Mutations at the modelled interface of an antibody Fv with HupF

Target, hydrogenase assembly protein HupF from Pseudomonadota: MCLAHPMKVLSLEGPSSAICDHAGKAQRVDIAFIDELAPGDWVTVHLGIAREKVSEADARQITDALSALDMVRRGETDIDHLFADLVDREPPRPPVSGPRDES

Starting antibody Fv: VH: EVKLLESGGGLVQPGGSQKLSCAASGFTFSIYNMSWVRQAPGKGLEWIGEIFFGDSRTNYTPSLKDKFIISRDNAKNTLYLQMSKVRSEDTALYYCARGGESGMSYWGQGTTLTVSS VL: DIVMTQAAFSNPVTLGTSASISCRSSKSLLYNSRNTFLYWYLQKPGQSPQLLIYQVTKRASGVPDRFSSSGSGTDFTLRISRVEAEDVGVYYCAQATKTSPTFGGGTKLEIK

The predicted pose of the binder on its target:
Amino acid sequence: MCLAHPMKVLSLEGPSSAICDHAGKAQRVDIAFIDELAPGDWVTVHLGIAREKVSEADARQITDALSALDMVRRGETDIDHLFADLVDREPPRPPVSGPRDES
Amino acid sequence: EVKLLESGGGLVQPGGSQKLSCAASGFTFSIYNMSWVRQAPGKGLEWIGEIFFGDSRTNYTPSLKDKFIISRDNAKNTLYLQMSKVRSEDTALYYCARGGESGMSYWGQGTTLTVSS
Amino acid sequence: DIVMTQAAFSNPVTLGTSASISCRSSKSLLYNSRNTFLYWYLQKPGQSPQLLIYQVTKRASGVPDRFSSSGSGTDFTLRISRVEAEDVGVYYCAQATKTSPTFGGGTKLEIK
């Protein structure tokens, strides 16, 4: 199963290419679809292509979800502690939605 | 050692077609963007286009996008340039180059296309 | 499209002295607050181009520190201290954008 993975941008090679960190290993990522990146930013990557710029907090949530999916695939029984972080967090809202009550 | 070797040049009549090849070795071809650059006799460098490593999408100099098709075969470590309806202005030395880390850091020796009647 | 402008010839220099080569872009090359994708290439006589400088100031692997480059926005300069005979060739600046890269017309370095 090929899932999008959060990766941290280490350096830019050009407007369409970056070196990113994935679980401690450097890898080249196609960033042409992302408007603007800088070292330290986070992206989700699928098949070597950055799909979305995300916050560090969202990157952690995605990492926790992927860990939980991997534990379920291996038949581990106690994953509620990983899901607690994901369940309690408010999802990002669309930028053109109506007024938000919270901040 | 990174090596890039262009081939497929030669003499072509105006209006004809030609396919250039670039054989790559010494690196993992499938994770690098690749480019074609040409140089007309006595002239400077002209970027033709590139092909991306992720999904093999292409980007071209706008004036050339209807004439040239860049493709790649990752199983054969080979980059291609298909040219159609060539004109005398397409006479040039054609280079392939590896993109990535620091721009176009590795270049082949080039192959010459001559368009003449 | 971004036009990169260079003079066709440098001022001739004596071996061991310094040379400067200018490059001007028709639009700002600033990508973000800290990154500009501006490159310098050298084409020695009878050879393929080779990368010298990337991202304005960074030397490619194996390029000696007597090559330096500076600039911002639209104006860029390559400097060569202690020019050697092997530095003869045509120097190209180039830019990368999300639309299409372009090269300058090249500047031939001449030695007296």

The site comprises Leu12 to Ser17, Arg28 to Pro39 and Leu47 to Ile49 of HupF, a mixture of strands and loops. Target residues are unprefixed, while H: and L: mark the heavy and light chains, each numbered sequentially. All structures and outcomes come from computation, not experiment. Each round mutates the template, the best design so far, and is compared with it.

Calculations indicate that L:p.Phe37Pro, in CDR-L1, strongly disfavors complex formation. The phenylalanine lies against Leu12, Gly14 and Pro15, whereas the variant cannot be placed reliably on the target. Proline removes the aromatic surface and constrains the backbone, and either may matter.

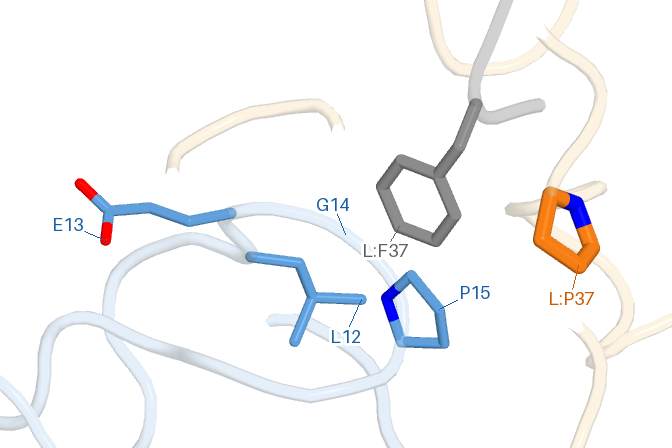
L:p.Phe37Pro beside Leu12, Glu13, Gly14 and Pro15, with the old side chain gray, the new orange and target residues blue. Each close-up shows one of several predicted models, with close polar atoms joined by dashes; the text follows the consensus of the predictions, so the two can differ.

With L:p.Asn32Asp and L:p.Lys98Ser together, predicted affinity decreases. In the template, L:Asn32 rests against Glu36 and hydrogen-bonds to the Leu37 backbone, while L:Lys98 in CDR-L3 bonds to the backbone of Pro15, Ala32 and Ile34. The variant's binding mode is uncertain. Aspartate may repel Glu36 and serine may be too short, but the effects cannot be separated.

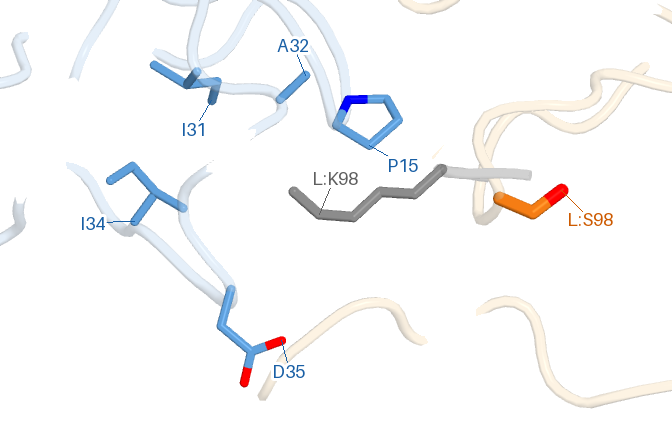
L:p.Lys98Ser superimposed on the earlier pose, with Pro15, Ile31, Ala32, Ile34 and Asp35.

The next round, H:p.Glu101Asp in CDR-H3, is a predicted improvement and becomes the template. Glutamate bonds to Glu13 through its own backbone; aspartate instead sits against Pro15 and Ser16 and hydrogen-bonds to the latter, while H:Ser102 gains contact with Glu13. The charge is unchanged, so the shorter reach probably suits Ser16 better.

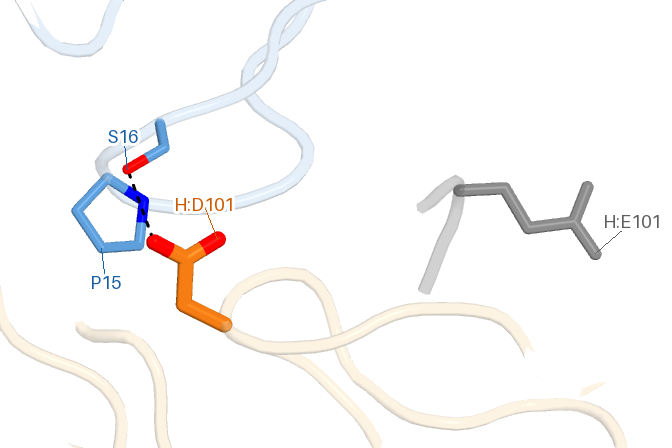
H:p.Glu101Asp near Pro15 and Ser16, with the old binder superimposed on the new pose.

Per the model, binding after L:p.Phe37Ile moves sharply downward. The template's ring covers Leu12 through Pro15, but no dependable pose emerges with isoleucine. Hydrophobicity alone seems insufficient where a flat ring can lie close over Gly14.

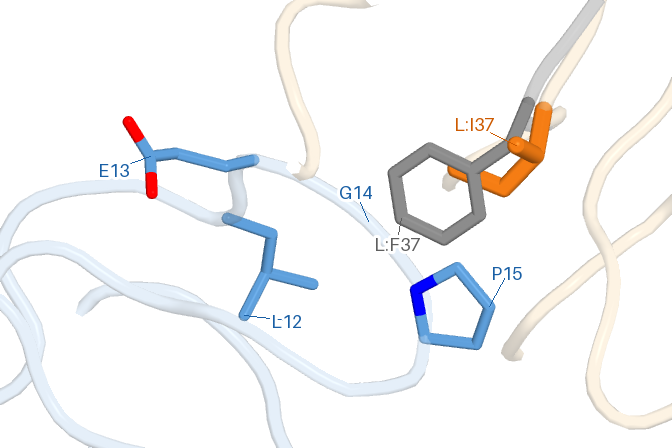
L:p.Phe37Ile overlaid on the earlier pose, with Leu12, Glu13, Gly14 and Pro15.

H:p.Asp101Phe is calculated to disfavor the complex strongly. Phenylalanine still meets Pro15 and Ser16 but loses the hydrogen bonding to Ser16, which suggests that nonpolar bulk cannot replace a compact acceptor here.

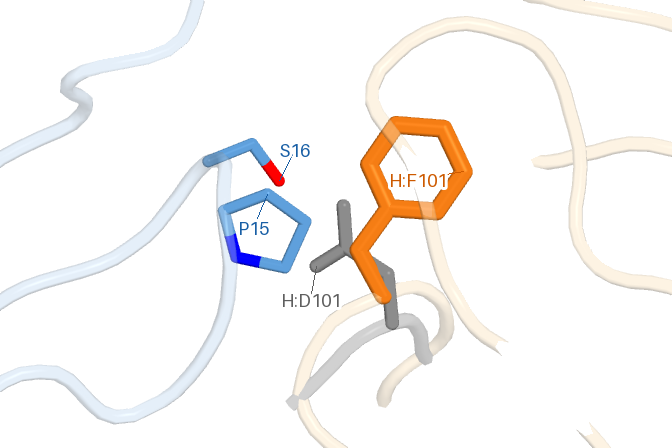
H:p.Asp101Phe with Pro15 and Ser16.

Following H:p.Asp55Ala in CDR-H2, predicted affinity is maintained, and the template stays. The aspartate touches Ile49 but lies near the like-charged Asp30. Alanine keeps no lasting contact, while H:Phe52 gains one with Asp30. Relief of repulsion may offset the lost packing.

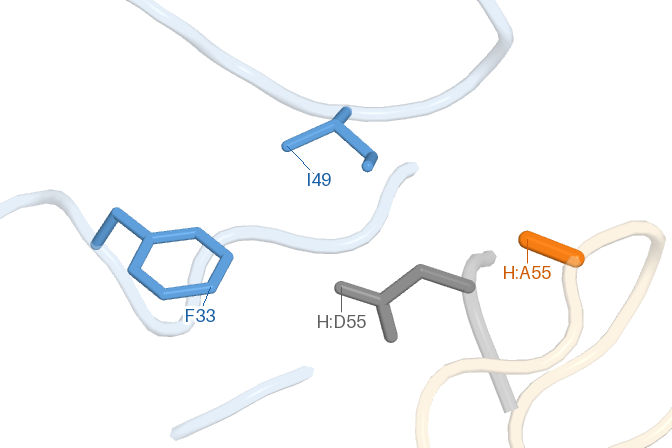
H:p.Asp55Ala with Phe33 and Ile49.

H:p.Ile31Asp, in CDR-H1, is a predicted regression. The backbone of H:Ile31 hydrogen-bonds to Arg28, whereas aspartate only grazes that residue. A nearby opposite charge apparently does not compensate for the lost backbone bond.

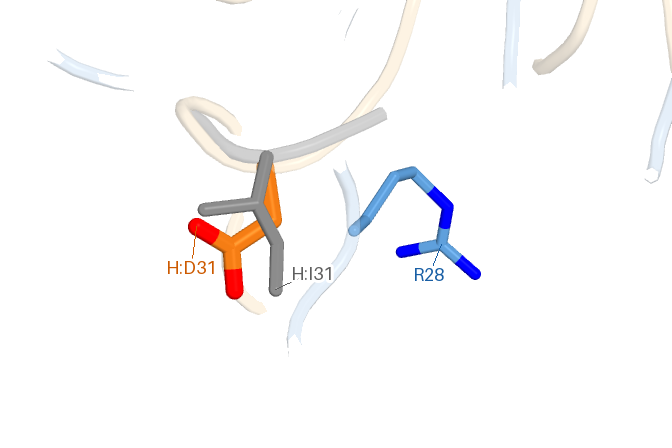
H:p.Ile31Asp with Arg28.

Modelled binding moves upward with H:p.Ser56Gly and H:p.Gly103Ala, and both are carried forward. Position 56 in CDR-H2 has no persistent target contact before or after, and position 103 in CDR-H3 gains only a marginal one with Glu13. These contacts do not explain the gain, and neither mutation can be credited alone.

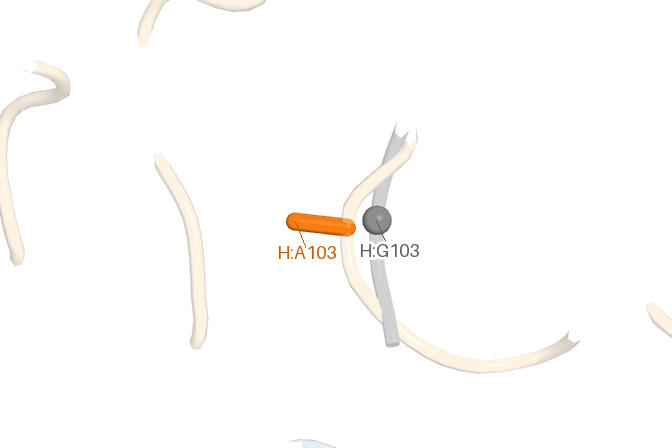
H:p.Gly103Ala, with no target residue near enough to be drawn.

Calculations indicate that combining L:p.Phe37Leu with L:p.Tyr39Gly strongly disfavors association. The pair removes the ring over Leu12 to Pro15 and a tyrosine that skims Glu13 and Gly14, and the resulting pose is unreliable. This agrees with the earlier losses at L:Phe37, although glycine could also contribute.

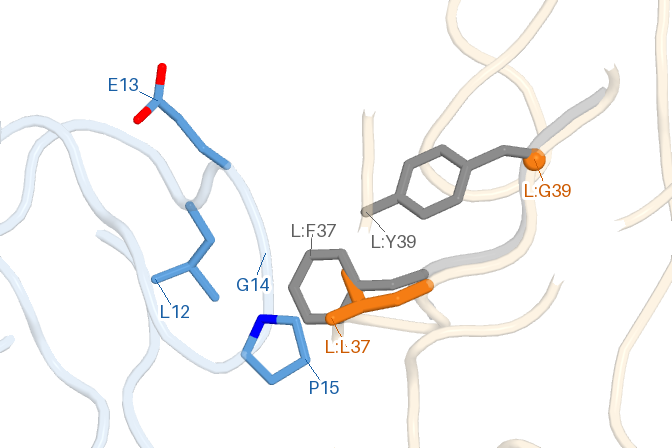
L:p.Phe37Leu and L:p.Tyr39Gly overlaid on the earlier pose, with Leu12, Glu13, Gly14 and Pro15.

After H:p.Arg57Ile in CDR-H2, expected affinity decreases greatly. Arginine forms a salt bridge with Asp30 and leans against Phe33; with isoleucine, the model finds no convincing arrangement. A short, uncharged side chain presumably cannot serve both the carboxylate and the ring.

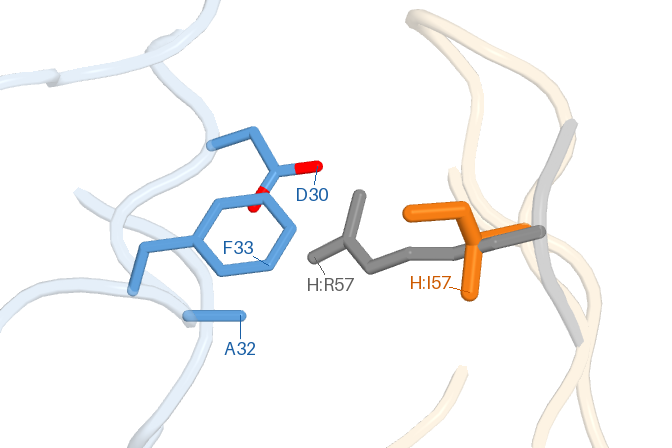
H:p.Arg57Ile superimposed on the earlier pose, with Asp30, Ala32 and Phe33.

L:p.Ser33Gln, in CDR-L1, represents essentially no predicted change and is not retained. Serine only brushes Glu36, and glutamine makes no sustained contact, as befits a peripheral position.

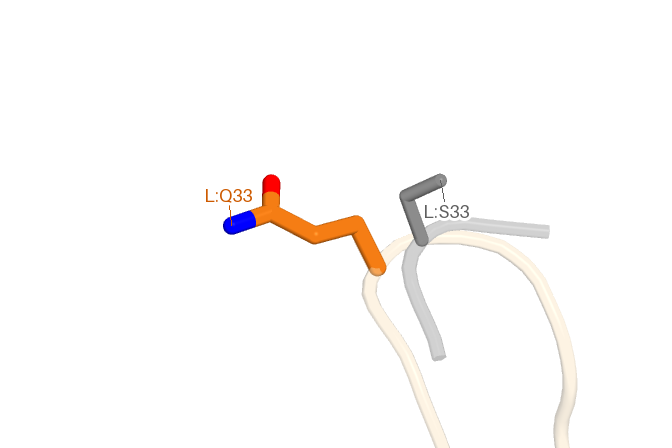
L:p.Ser33Gln, with no target residue within drawing range.

Per the model, H:p.Asn33Asp in CDR-H1 moves binding far downward. Asparagine has no regular target contact, and aspartate only just reaches Ser17, yet H:Asp101 loses its packing against Ser16 and its bond to that residue's backbone. The added negative charge may displace H:Asp101, an indirect route to weakening the interface.

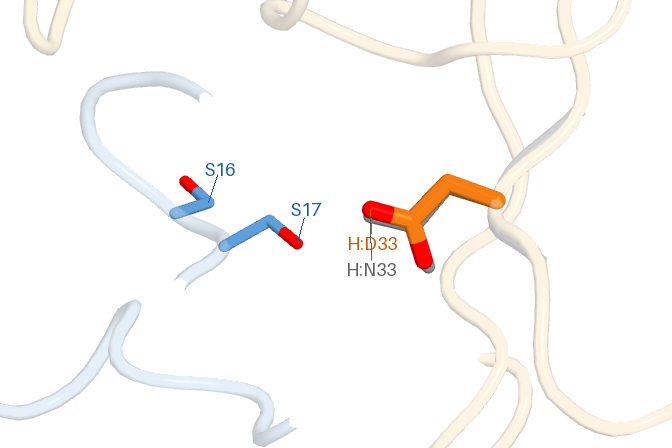
H:p.Asn33Asp with Ser16 and Ser17.

H:p.Ile31Val is calculated to be neutral toward complex formation, leaving the template unchanged. Unlike aspartate, valine preserves the backbone hydrogen bond to Arg28. Either branched, nonpolar side chain seems able to support the required backbone position.

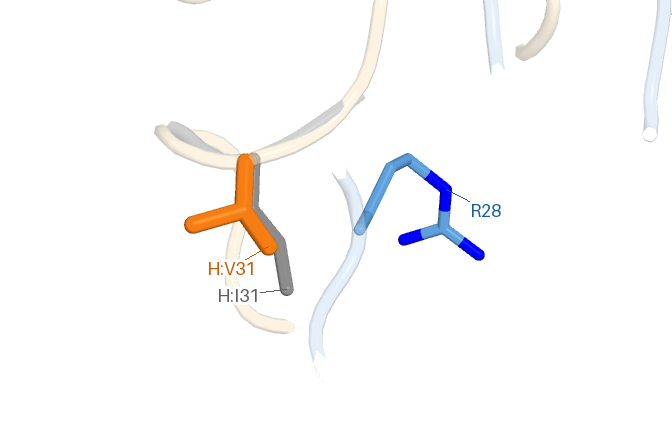
H:p.Ile31Val with Arg28.

Predicted affinity is maintained following H:p.Phe52Tyr in CDR-H2, which is not adopted. Both rings rest on Ser16, and the hydroxyl brings no new bond. H:Asp101 loses its bond to the Ser16 backbone here too, so that loss alone is unlikely to explain the previous result at H:Asn33.

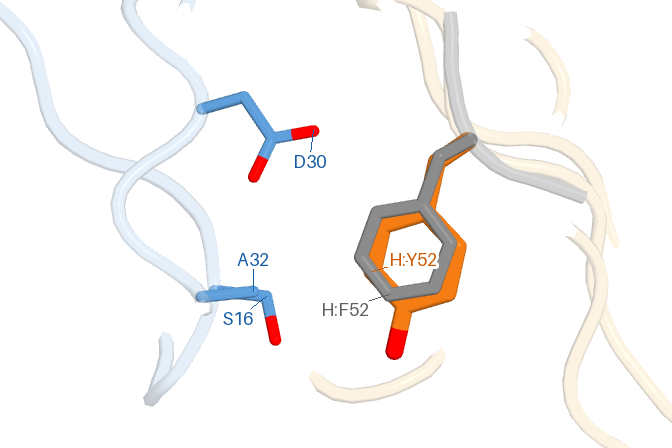
H:p.Phe52Tyr with Ser16, Asp30 and Ala32.

H:p.Gly54Ser, in CDR-H2, is a predicted improvement and enters the template. Glycine scarcely reaches Asp30 and Ile49, whereas serine fits against both and hydrogen-bonds to Asp30; H:Phe52 also gains contact with Asp30. A small hydroxyl donor plausibly fills the gap while complementing the carboxylate.

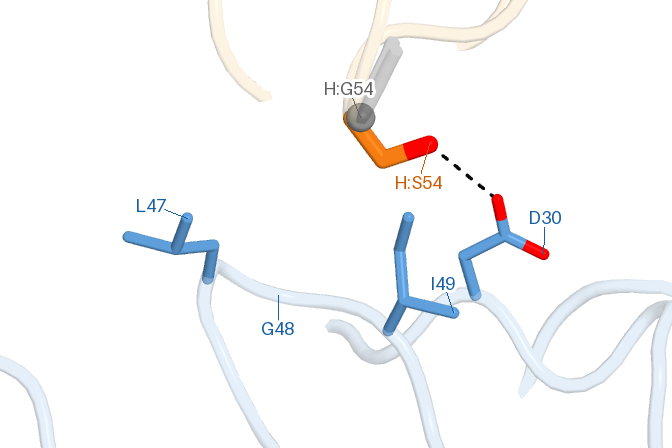
H:p.Gly54Ser with Asp30, Leu47, Gly48 and Ile49.

Modelled binding after H:p.Asp101Leu moves downward. Leucine keeps the contact with Pro15 but loses both packing and hydrogen bonding at Ser16. Although L:Lys98 gains contact with Pro15, it loses its bond to the Ala32 backbone, while L:Phe37 parts from Glu13 and L:Ala96 from Pro15. As with phenylalanine, the missing polar anchor is a likely cause.

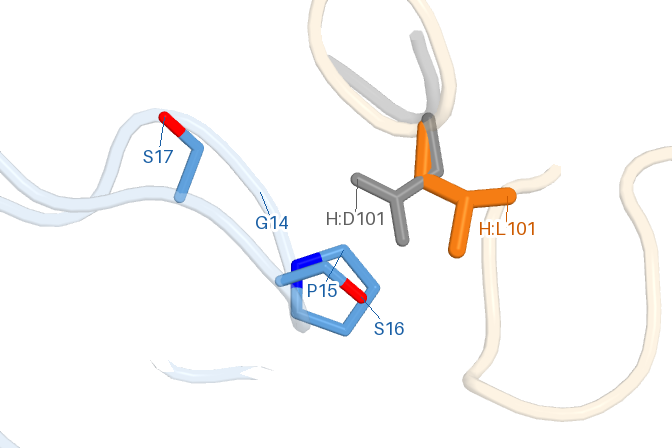
H:p.Asp101Leu with Gly14, Pro15, Ser16 and Ser17.

Calculations indicate that H:p.Phe52Met is neutral toward association, and the template is kept. The ring now lies against Ser16, Asp30 and Ala32, whereas methionine makes only glancing contact with Ser16 and Asp30. This packing therefore appears to contribute little.

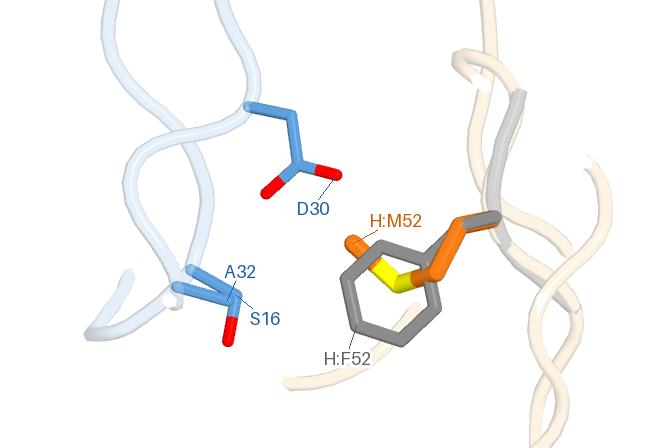
H:p.Phe52Met with Ser16, Asp30 and Ala32.

The best design carries H:p.Gly54Ser, H:p.Ser56Gly, H:p.Asp101 in place of glutamate and H:p.Gly103Ala, with the light chain unchanged. Its interface is modelled with confidence, and its predicted binding is far better than that of the starting Fv.

Final sequence: VH: EVKLLESGGGLVQPGGSQKLSCAASGFTFSIYNMSWVRQAPGKGLEWIGEIFFSDGRTNYTPSLKDKFIISRDNAKNTLYLQMSKVRSEDTALYYCARGGDSAMSYWGQGTTLTVSS VL: DIVMTQAAFSNPVTLGTSASISCRSSKSLLYNSRNTFLYWYLQKPGQSPQLLIYQVTKRASGVPDRFSSSGSGTDFTLRISRVEAEDVGVYYCAQATKTSPTFGGGTKLEIK

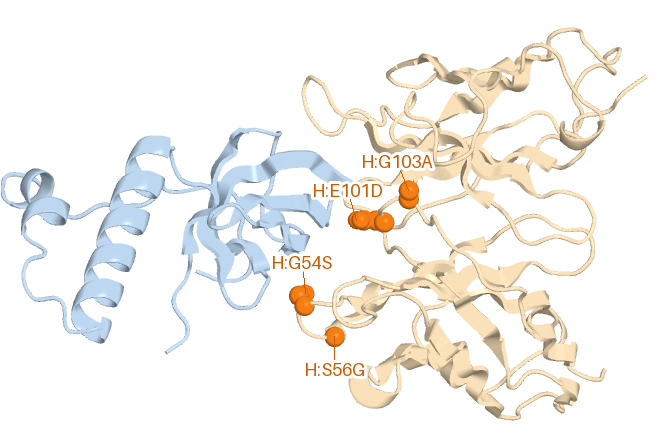
The final complex, with the target pale blue, the binder pale orange and side chains differing from the start as orange spheres.

The predictions favor a binder that covers Leu12 to Pro15 with an aromatic ring at L:37, meets Ser16 with a short hydrogen-bond acceptor at H:101, and engages Asp30 with arginine at H:57 and serine at H:54. Isoleucine or valine at H:31 preserves the backbone bond to Arg28. L:Asn32 and L:Lys98, which bond to the target's loop backbone, are best retained, as is the pair H:Gly56 and H:Ala103, although each pair is tested only jointly. H:Tyr32, H:Phe53, L:Tyr31, L:Asn35, L:Gln55 and L:Ala96 also make contact but remain untested, while H:52, H:55 and L:33 tolerate the substitutions tried. The predictions argue against replacing the L:37 ring, placing nonpolar side chains at H:57 or H:101, and introducing aspartate at H:31 or H:33.